User: What surface does this nanobody cover on its target, a DUF2577 domain-containing protein from an unclassified Sporosarcina?

Target: MQLGKEVQNEGDAYSKMAKFIRKQGRNETSTMTFGRIVSAPPEIEMKVDHDDEVYDKGDIYIAERLTAHKRRADITGLVIASPMTANGLGPHTHKLESISLKEAEIFYLDELKEGDRVLVEWDEDNMKFIIIDRVVSYK

Starting nanobody: EVQLQASGGGLVQAGGSLRLSCAASRSLLRFRNTGWYRQAPGKQRELVASIRFSGKPRYPDSVKGRFAISRDNAENTVYLQMNSLKPEDTAVYYCNTKFGLGEEFWGQGTQVTVSS

Here is the predicted structure of the unmutated complex.
């Protein structure tokens, strides 16, 4: 979940990060830049900084974690405690118990949305942009 | 370095057509995108057509349906077909290509003048 408000001067913050990466990376042919999602998946559209073109799903790979997806997991160590003390049922002790969920399905629903700021790699060999992650800036 | 040669401008009556050419000094197969821009006196330069590496074109609403961009990879040339020209299309037209993330190349302008 994103914390705080959307950054109003996001262009400035991302520009400073790009300068920092160039200074630290020492690679004069950088393969990374920033972009902004202008239409959400599946008909994804993205603008890349300093480029007037709008790229679409045929030009873009997206890291799966940034899509709606699911995973299977075993969940252990859950603790169940009784909520009865709030209602004044008297002085009772409640046993804390641990449970396990086997083969639970976890649905990740925080996919890319319009307006999201992203870190993007240009893969020249395949002529594709790869959206690596969502980025935020806190004030 | 990439050299871009824009040509095909001229004077044409409203309703007429022109075809602009942008010849590149090296292969267009590795260009990320190529675009045509125009600038009228006192106005900012604006994009009027682009073609991405994949060959897919894009147009702003002001020219959609009237302009068509295409690419000839064998001749290393990008074309802009301009139909149903209006006096408002009068401008200097420039082609531009982007290569990788940091390289951008501009052609010299070609004047298009549309008389009423």
């Amino acid at each position: 979940m994103q914390l705080g408000k959307e950054v109003q001067n996001e262009g400035d913050a991302y520009s400073k990060m790009a300068k920092f990466i160039r200074k630290q990376g020492r690679n004069e042919t950088s393969t990374m830049t920033f972009g902004r999602i202008v239409s959400a998946p599946p008909e994804i559209e993205m603008k890349v900084d300093h480029d007037d073109e709008v790229y679409d799903k045929g030009d873009i790979y997206i890291a799966e974690r940034l899509t709606a997806h699911k995973r299977r997991a075993d969940i252990t160590g859950l603790v169940i405690a009784s909520p009865m003390t709030a209602n004044g049922l008297g002085p009772h002790t409640h046993k804390l118990e641990s449970i396990s969920l086997k083969e639970a399905e976890i649905f990740y629903l925080d996919e890319l949305k319009e307006g999201d700021r992203v870190l993007v790699e240009w893969d020249e060999d395949n002529m594709k942009f790869i959206i690596i992650d969502r980025v935020v800036s806190y004030k | 370095e990439v050299q871009l040669q824009a040509s095909g401008g001229g004077l044409v009556q409203a309703g007429g057509s022109l075809r602009l050419s942008c010849a590149a000094s090296r292969s267009l197969l590795r260009f990320r995108n190529t675009g045509w821009y125009r600038q009228a006196p006192g106005k900012q330069r604006e994009l009027v057509a682009s073609i991405r590496f994949s060959g897919k074109p894009r147009y702003p609403d002001s020219v959609k349906g009237r302009f068509a961009i295409s690419r000839d990879n064998a001749e290393n040339t990008v074309y802009l077909q301009m139909n149903s020209l209006k006096p408002e299309d009068t401008a200097v037209y420039y082609c531009n290509t982007k290569f990788g993330l940091g390289e951008e190349f501009w052609g010299q302008g070609t004047q298009v003048t549309v008389s009423s």

Advisor: It covers an acidic loop from D51 to D59 and a neighboring patch that includes T31 to T33, W122, M127 and F129. Numbering runs sequentially along each chain, without an antibody scheme. Structures and outcomes alike are computed, not measured, with each effect judged by comparing predicted interfaces. The best design so far serves as the baseline for each trial.

User: What do R to F at position 32 and N to A at position 33, both in CDR1, do?

Advisor: Computed binding goes down. The binder's R32 forms a salt bridge with the target's D51, hydrogen-bonds to Y55 and lies against W122 and F129, while its N33 hydrogen-bonds to D51 and Y55. Neither new side chain can make those bonds, but the variant cannot be placed reliably, so its contacts are unknown.

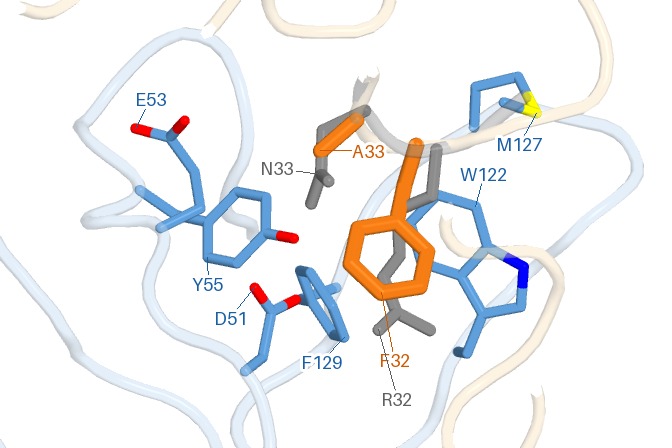
R to F at position 32 and N to A at position 33 near target D51 and Y55, with old side chains gray, new ones orange and target residues blue. The close-ups each come from a single predicted structure, whose polar contacts are dashed; only those that persist from model to model count as bonds in the text.

User: And R to N at position 32 alone?

Advisor: It ranks lower, again without a dependable pose. Asparagine is polar but short and neutral, which suggests that this site needs arginine's reach and charge.

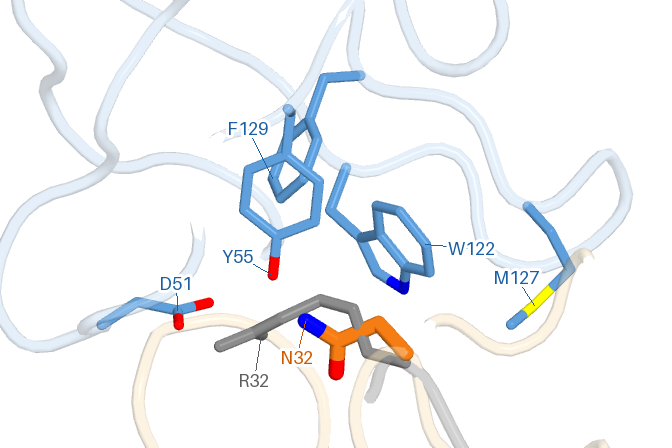
R to N at position 32, near target D51, Y55 and W122.

User: What about L to E at position 29, in CDR1?

Advisor: This is expected to enhance affinity and becomes the baseline. Either side chain only grazes the target's M127. The binder's F53 gains contact with the target's Y55 and D59, so the benefit may be indirect.

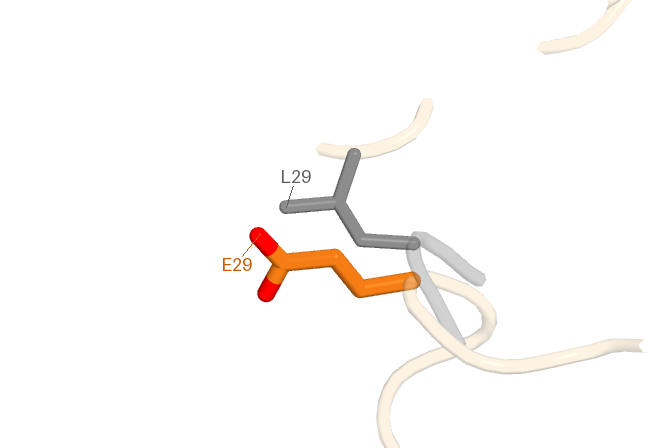
L to E at position 29, with no target residue close enough to draw.

User: How does R to N at position 52, in CDR2, fare?

Advisor: It is predicted to destabilize the complex. The binder's R52 lies along the target's E53 and Y55, forms salt bridges with E53, D56 and D59, and hydrogen-bonds to the V54 backbone. Asparagine touches E53 and hydrogen-bonds to D59, but offers this acidic cluster no countercharge.

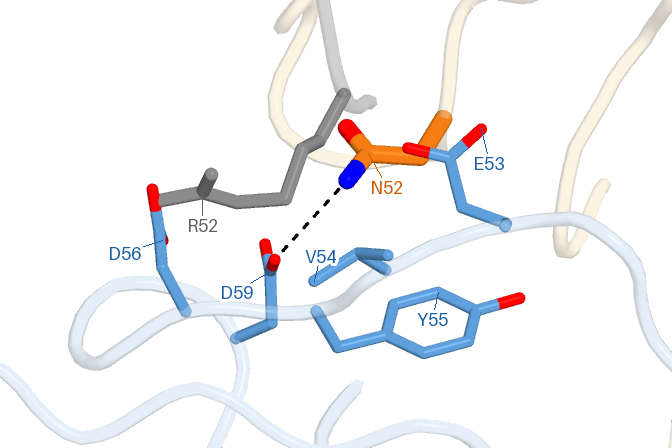
R to N at position 52, near target E53, D56 and D59.

User: And S to Y at position 54, also in CDR2?

Advisor: Computed binding is essentially unchanged, so serine stays. Both side chains hydrogen-bond to the target's D59. Nearby contacts reshuffle, but the ring brings no evident advantage.

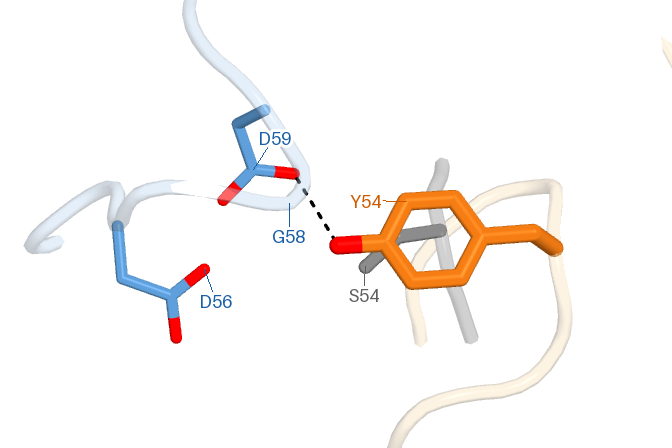
S to Y at position 54, near target D56 and D59.

User: What happens with R to H at position 52?

Advisor: The design ranks lower. Histidine rests against the target's Y55 and hydrogen-bonds to D59, but the salt bridges vanish. Being shorter and mostly uncharged, it probably cannot unite the acidic side chains as arginine does.

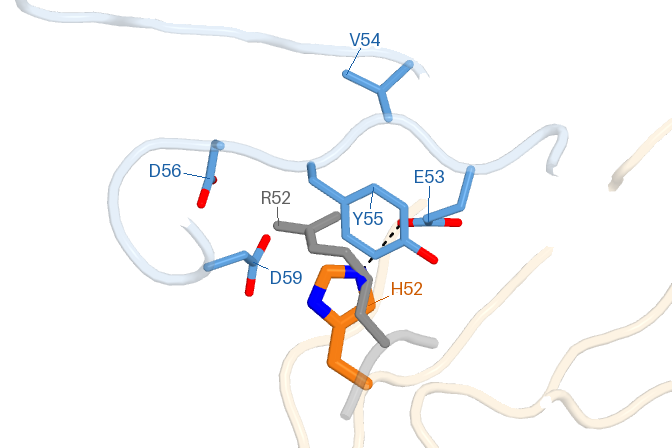
R to H at position 52, near target Y55 and D59.

User: What about R to M at position 52 with L to H at position 101, in CDR3?

Advisor: The pair is expected to reduce affinity. Methionine contacts the target's E53, Y55 and D59 without salt bridges. The binder's L101 nestles against the target's T31, M32, T33 and W122, whereas the more polar histidine reaches only T29 and T31. Either loss could be responsible.

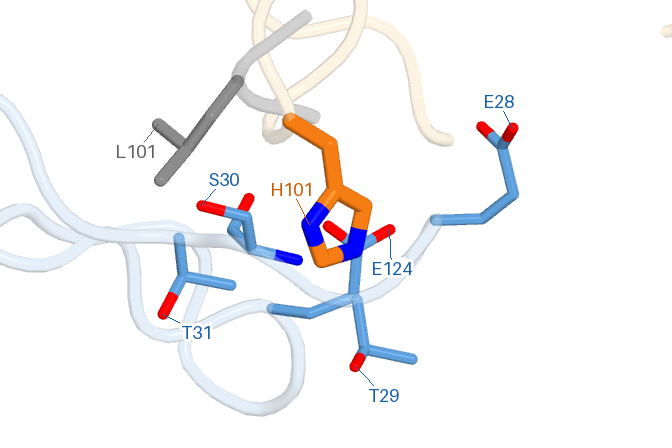
L to H at position 101, near target T29 and T31.

User: And R to A at position 52 with L to F at position 101?

Advisor: Computed binding drops sharply, and no trustworthy pose emerges. Alanine removes the charge facing the acidic loop, and phenylalanine may fit leucine's site poorly, but their effects cannot be separated.

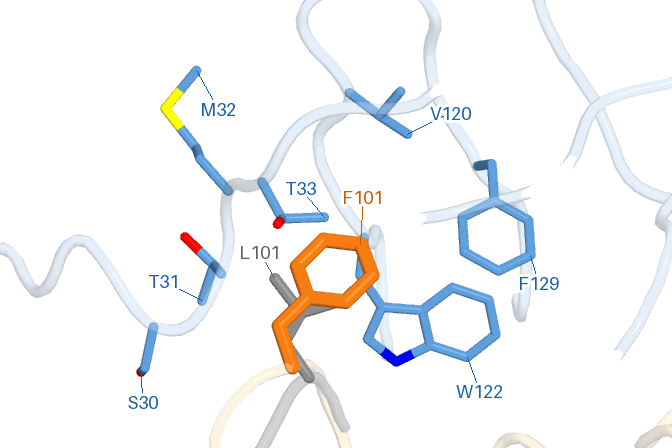
L to F at position 101, near target M32, T33 and W122.

User: In CDR2, what do S to G at position 50 and F to Y at position 53 do?

Advisor: Together they rank lower. Glycine loses serine's hydrogen bond to the target's E53. Phenylalanine contacts the target's Y55, D59, W122 and M127, while tyrosine keeps only M127. Both mutations thin the interface, so either may contribute.

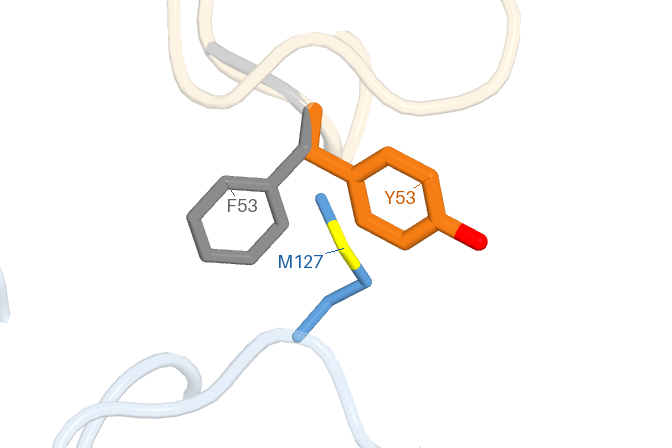
F to Y at position 53, beside target M127.

User: How about N to L at position 33 with R to T at position 52?

Advisor: These are predicted to destabilize the complex. Leucine trades hydrogen bonds to the target's D51 and Y55 for contact with E53. Threonine touches E53 and Y55 but forms no salt bridges. Since other replacements at 52 also rank lower, leucine need not be the cause.

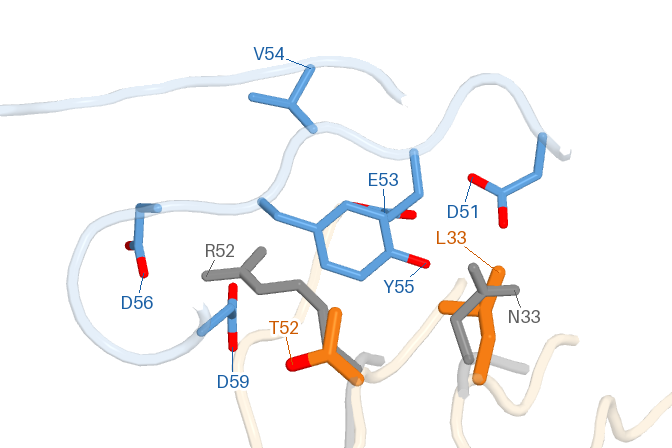
N to L at position 33 and R to T at position 52, near target D51, E53 and Y55.

User: And G to V at position 100, in CDR3?

Advisor: Computed binding goes down. Glycine brushes the target's W122, valine makes no lasting contact, and the binder's R32 loses its hydrogen bond to the target's Y55. The loop may need glycine's flexibility or small size.

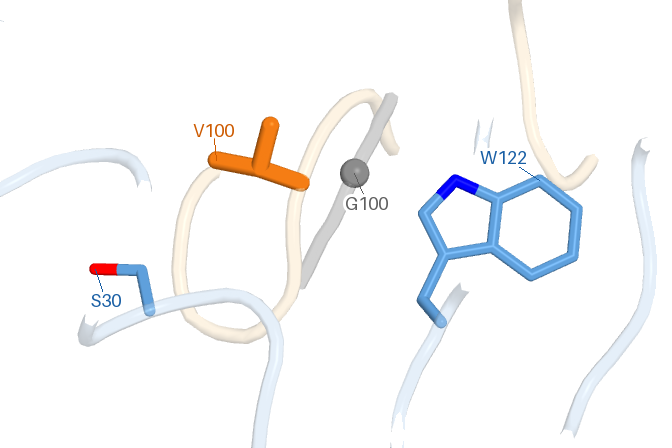
G to V at position 100, near target S30 and W122.

User: What about R to F at position 52 with F to Y at position 53?

Advisor: Affinity is expected to fall. The new phenylalanine meets the target's Y55, D59 and W122, while tyrosine again holds only M127. Aromatic contact apparently does not make up for the lost salt bridges and the reduced contact at 53.

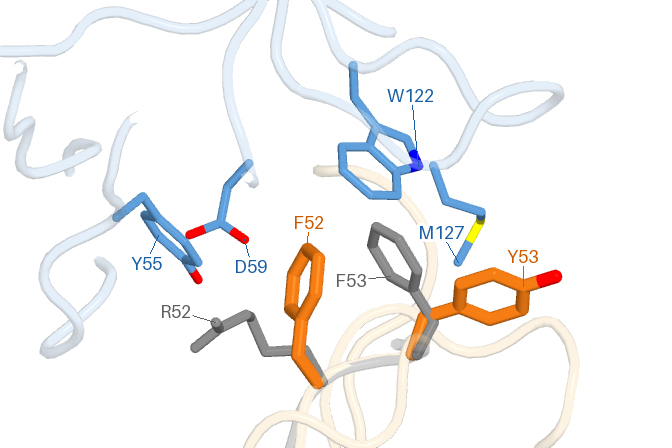
R to F at position 52 and F to Y at position 53, near target Y55, W122 and M127.

User: And K to R at position 56, in CDR2?

Advisor: It ranks higher and is carried forward. Lysine pairs with the target's D56, whereas arginine bridges D56 and D59 and touches G58, plausibly because its broad charged tip can span neighboring carboxylates. Other contacts shift too: the binder's K98 gains a salt bridge to the target's D51, which its N33 releases.

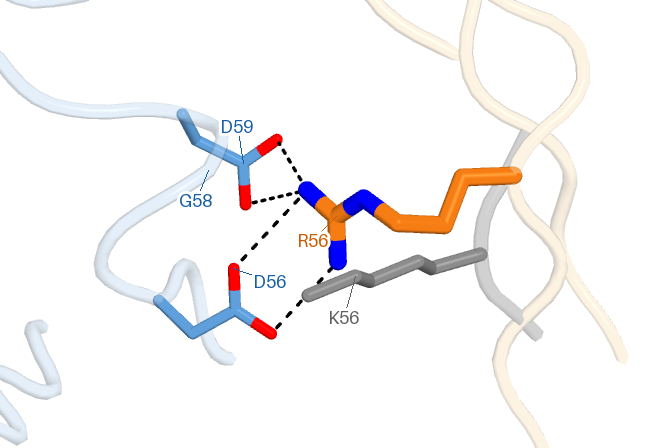
K to R at position 56, near target D56, G58 and D59.

User: What do F to K at position 53 and R to Y at position 56 do?

Advisor: They are predicted to destabilize the complex greatly. Lysine still contacts the target's M127, but tyrosine only skims D56, giving up arginine's salt bridges. The binder shifts, and its R30 loses hold of the target's M127 and E124 backbone. Moving the positive charge away from the acids may be the problem, though neither mutation is isolated.

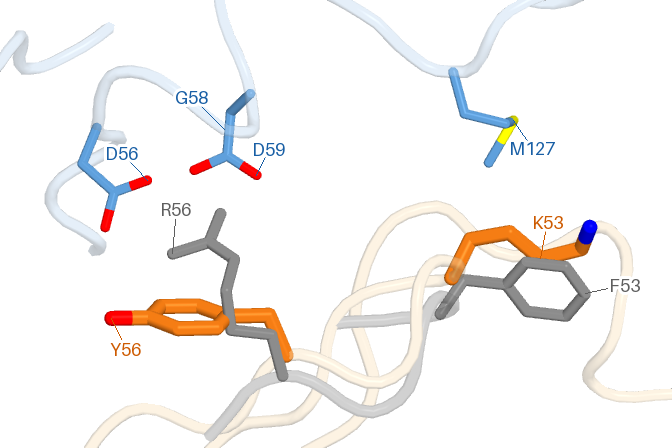
F to K at position 53 and R to Y at position 56, near target M127, D56 and D59.

User: How does N to F at position 33 fare?

Advisor: It ranks lower. The ring leans on the target's E53 but forfeits the hydrogen bond to Y55, and the binder's K98 loses its bridge to the target's D51. Its bulk may disturb this polar network.

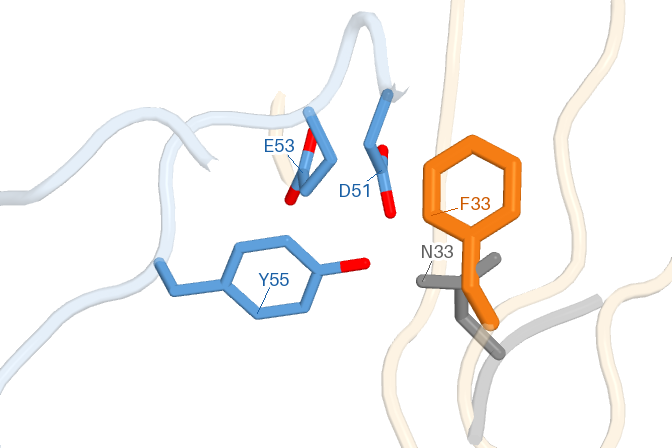
N to F at position 33, near target D51, E53 and Y55.

User: And N to V at position 33 with G to Y at position 102, in CDR3?

Advisor: Computed binding goes up, making this the baseline. Valine replaces the hydrogen bond with nonpolar contact against the target's E53 and Y55, perhaps fitting where phenylalanine is too large. Tyrosine lightly touches the target's S30, M32 and T33, which glycine does not. The pose also shifts, so neither mutation can take sole credit.

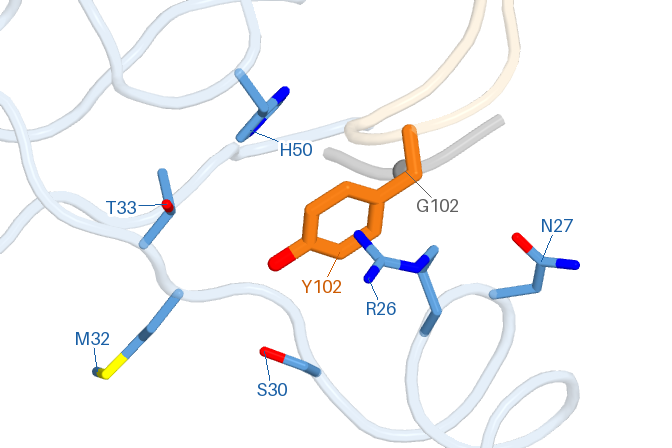
G to Y at position 102, near target S30, M32 and T33.

User: What about L to N at position 28 with T to M at position 34, both in CDR1?

Advisor: They are predicted to stabilize the complex and are kept. Neither position holds steady contact with the target, before or after. The binder's K98 regains its bridge to the target's D51, although its E104 comes near the like-charged D52. The contacts do not clearly explain the gain.

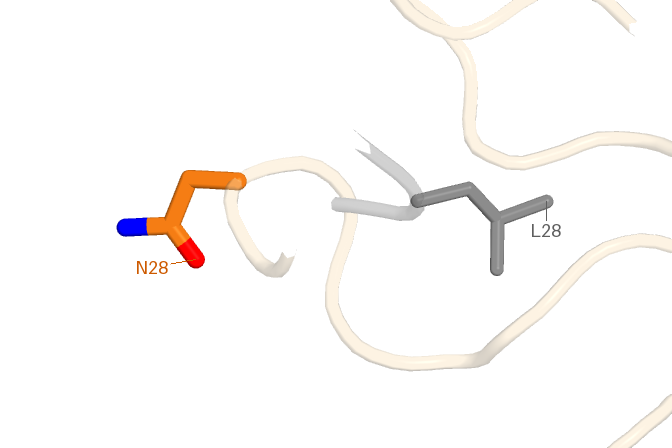
L to N at position 28, with no target residue close enough to draw.

User: Which design is best overall?

Advisor: This latest baseline, which carries N28, E29, V33, M34, R56 and Y102. It ranks far above the start and has a confidently predicted interface.

Final nanobody: EVQLQASGGGLVQAGGSLRLSCAASRSNERFRVMGWYRQAPGKQRELVASIRFSGRPRYPDSVKGRFAISRDNAENTVYLQMNSLKPEDTAVYYCNTKFGLYEEFWGQGTQVTVSS

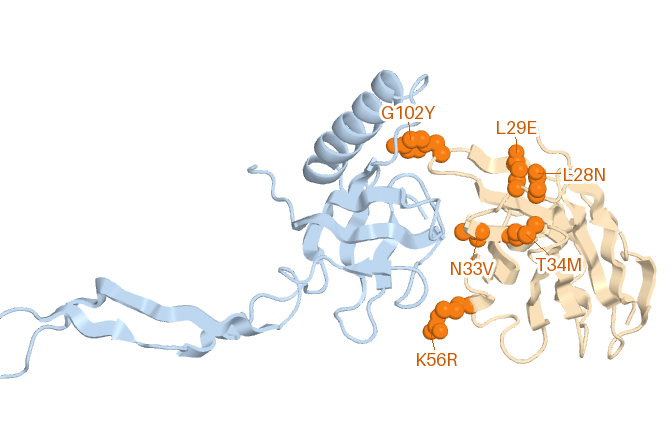
The final complex, with the target pale blue, the binder pale orange and mutated side chains as orange spheres.

User: So what does this target want from a binder?

Advisor: The predictions favor long, positive side chains facing the acidic loop. Above all, that means the binder's R52 against the target's E53, D56 and D59, R32 between D51 and the aromatic patch, and R56 at D56. The binder's R58 and K98 add salt bridges, while its Y37, S50 and S54 supply hydrogen bonds.

Around this core, the favored design has nonpolar binder residues: F53 on the target's M127, L101 against its T31 to T33 stretch, and compact V33 against E53 and Y55, though these preferences rest on paired mutations. The predictions argue against removing the positive charge at binder positions 32, 52 or 56, putting phenylalanine at 33, or replacing G100 with valine.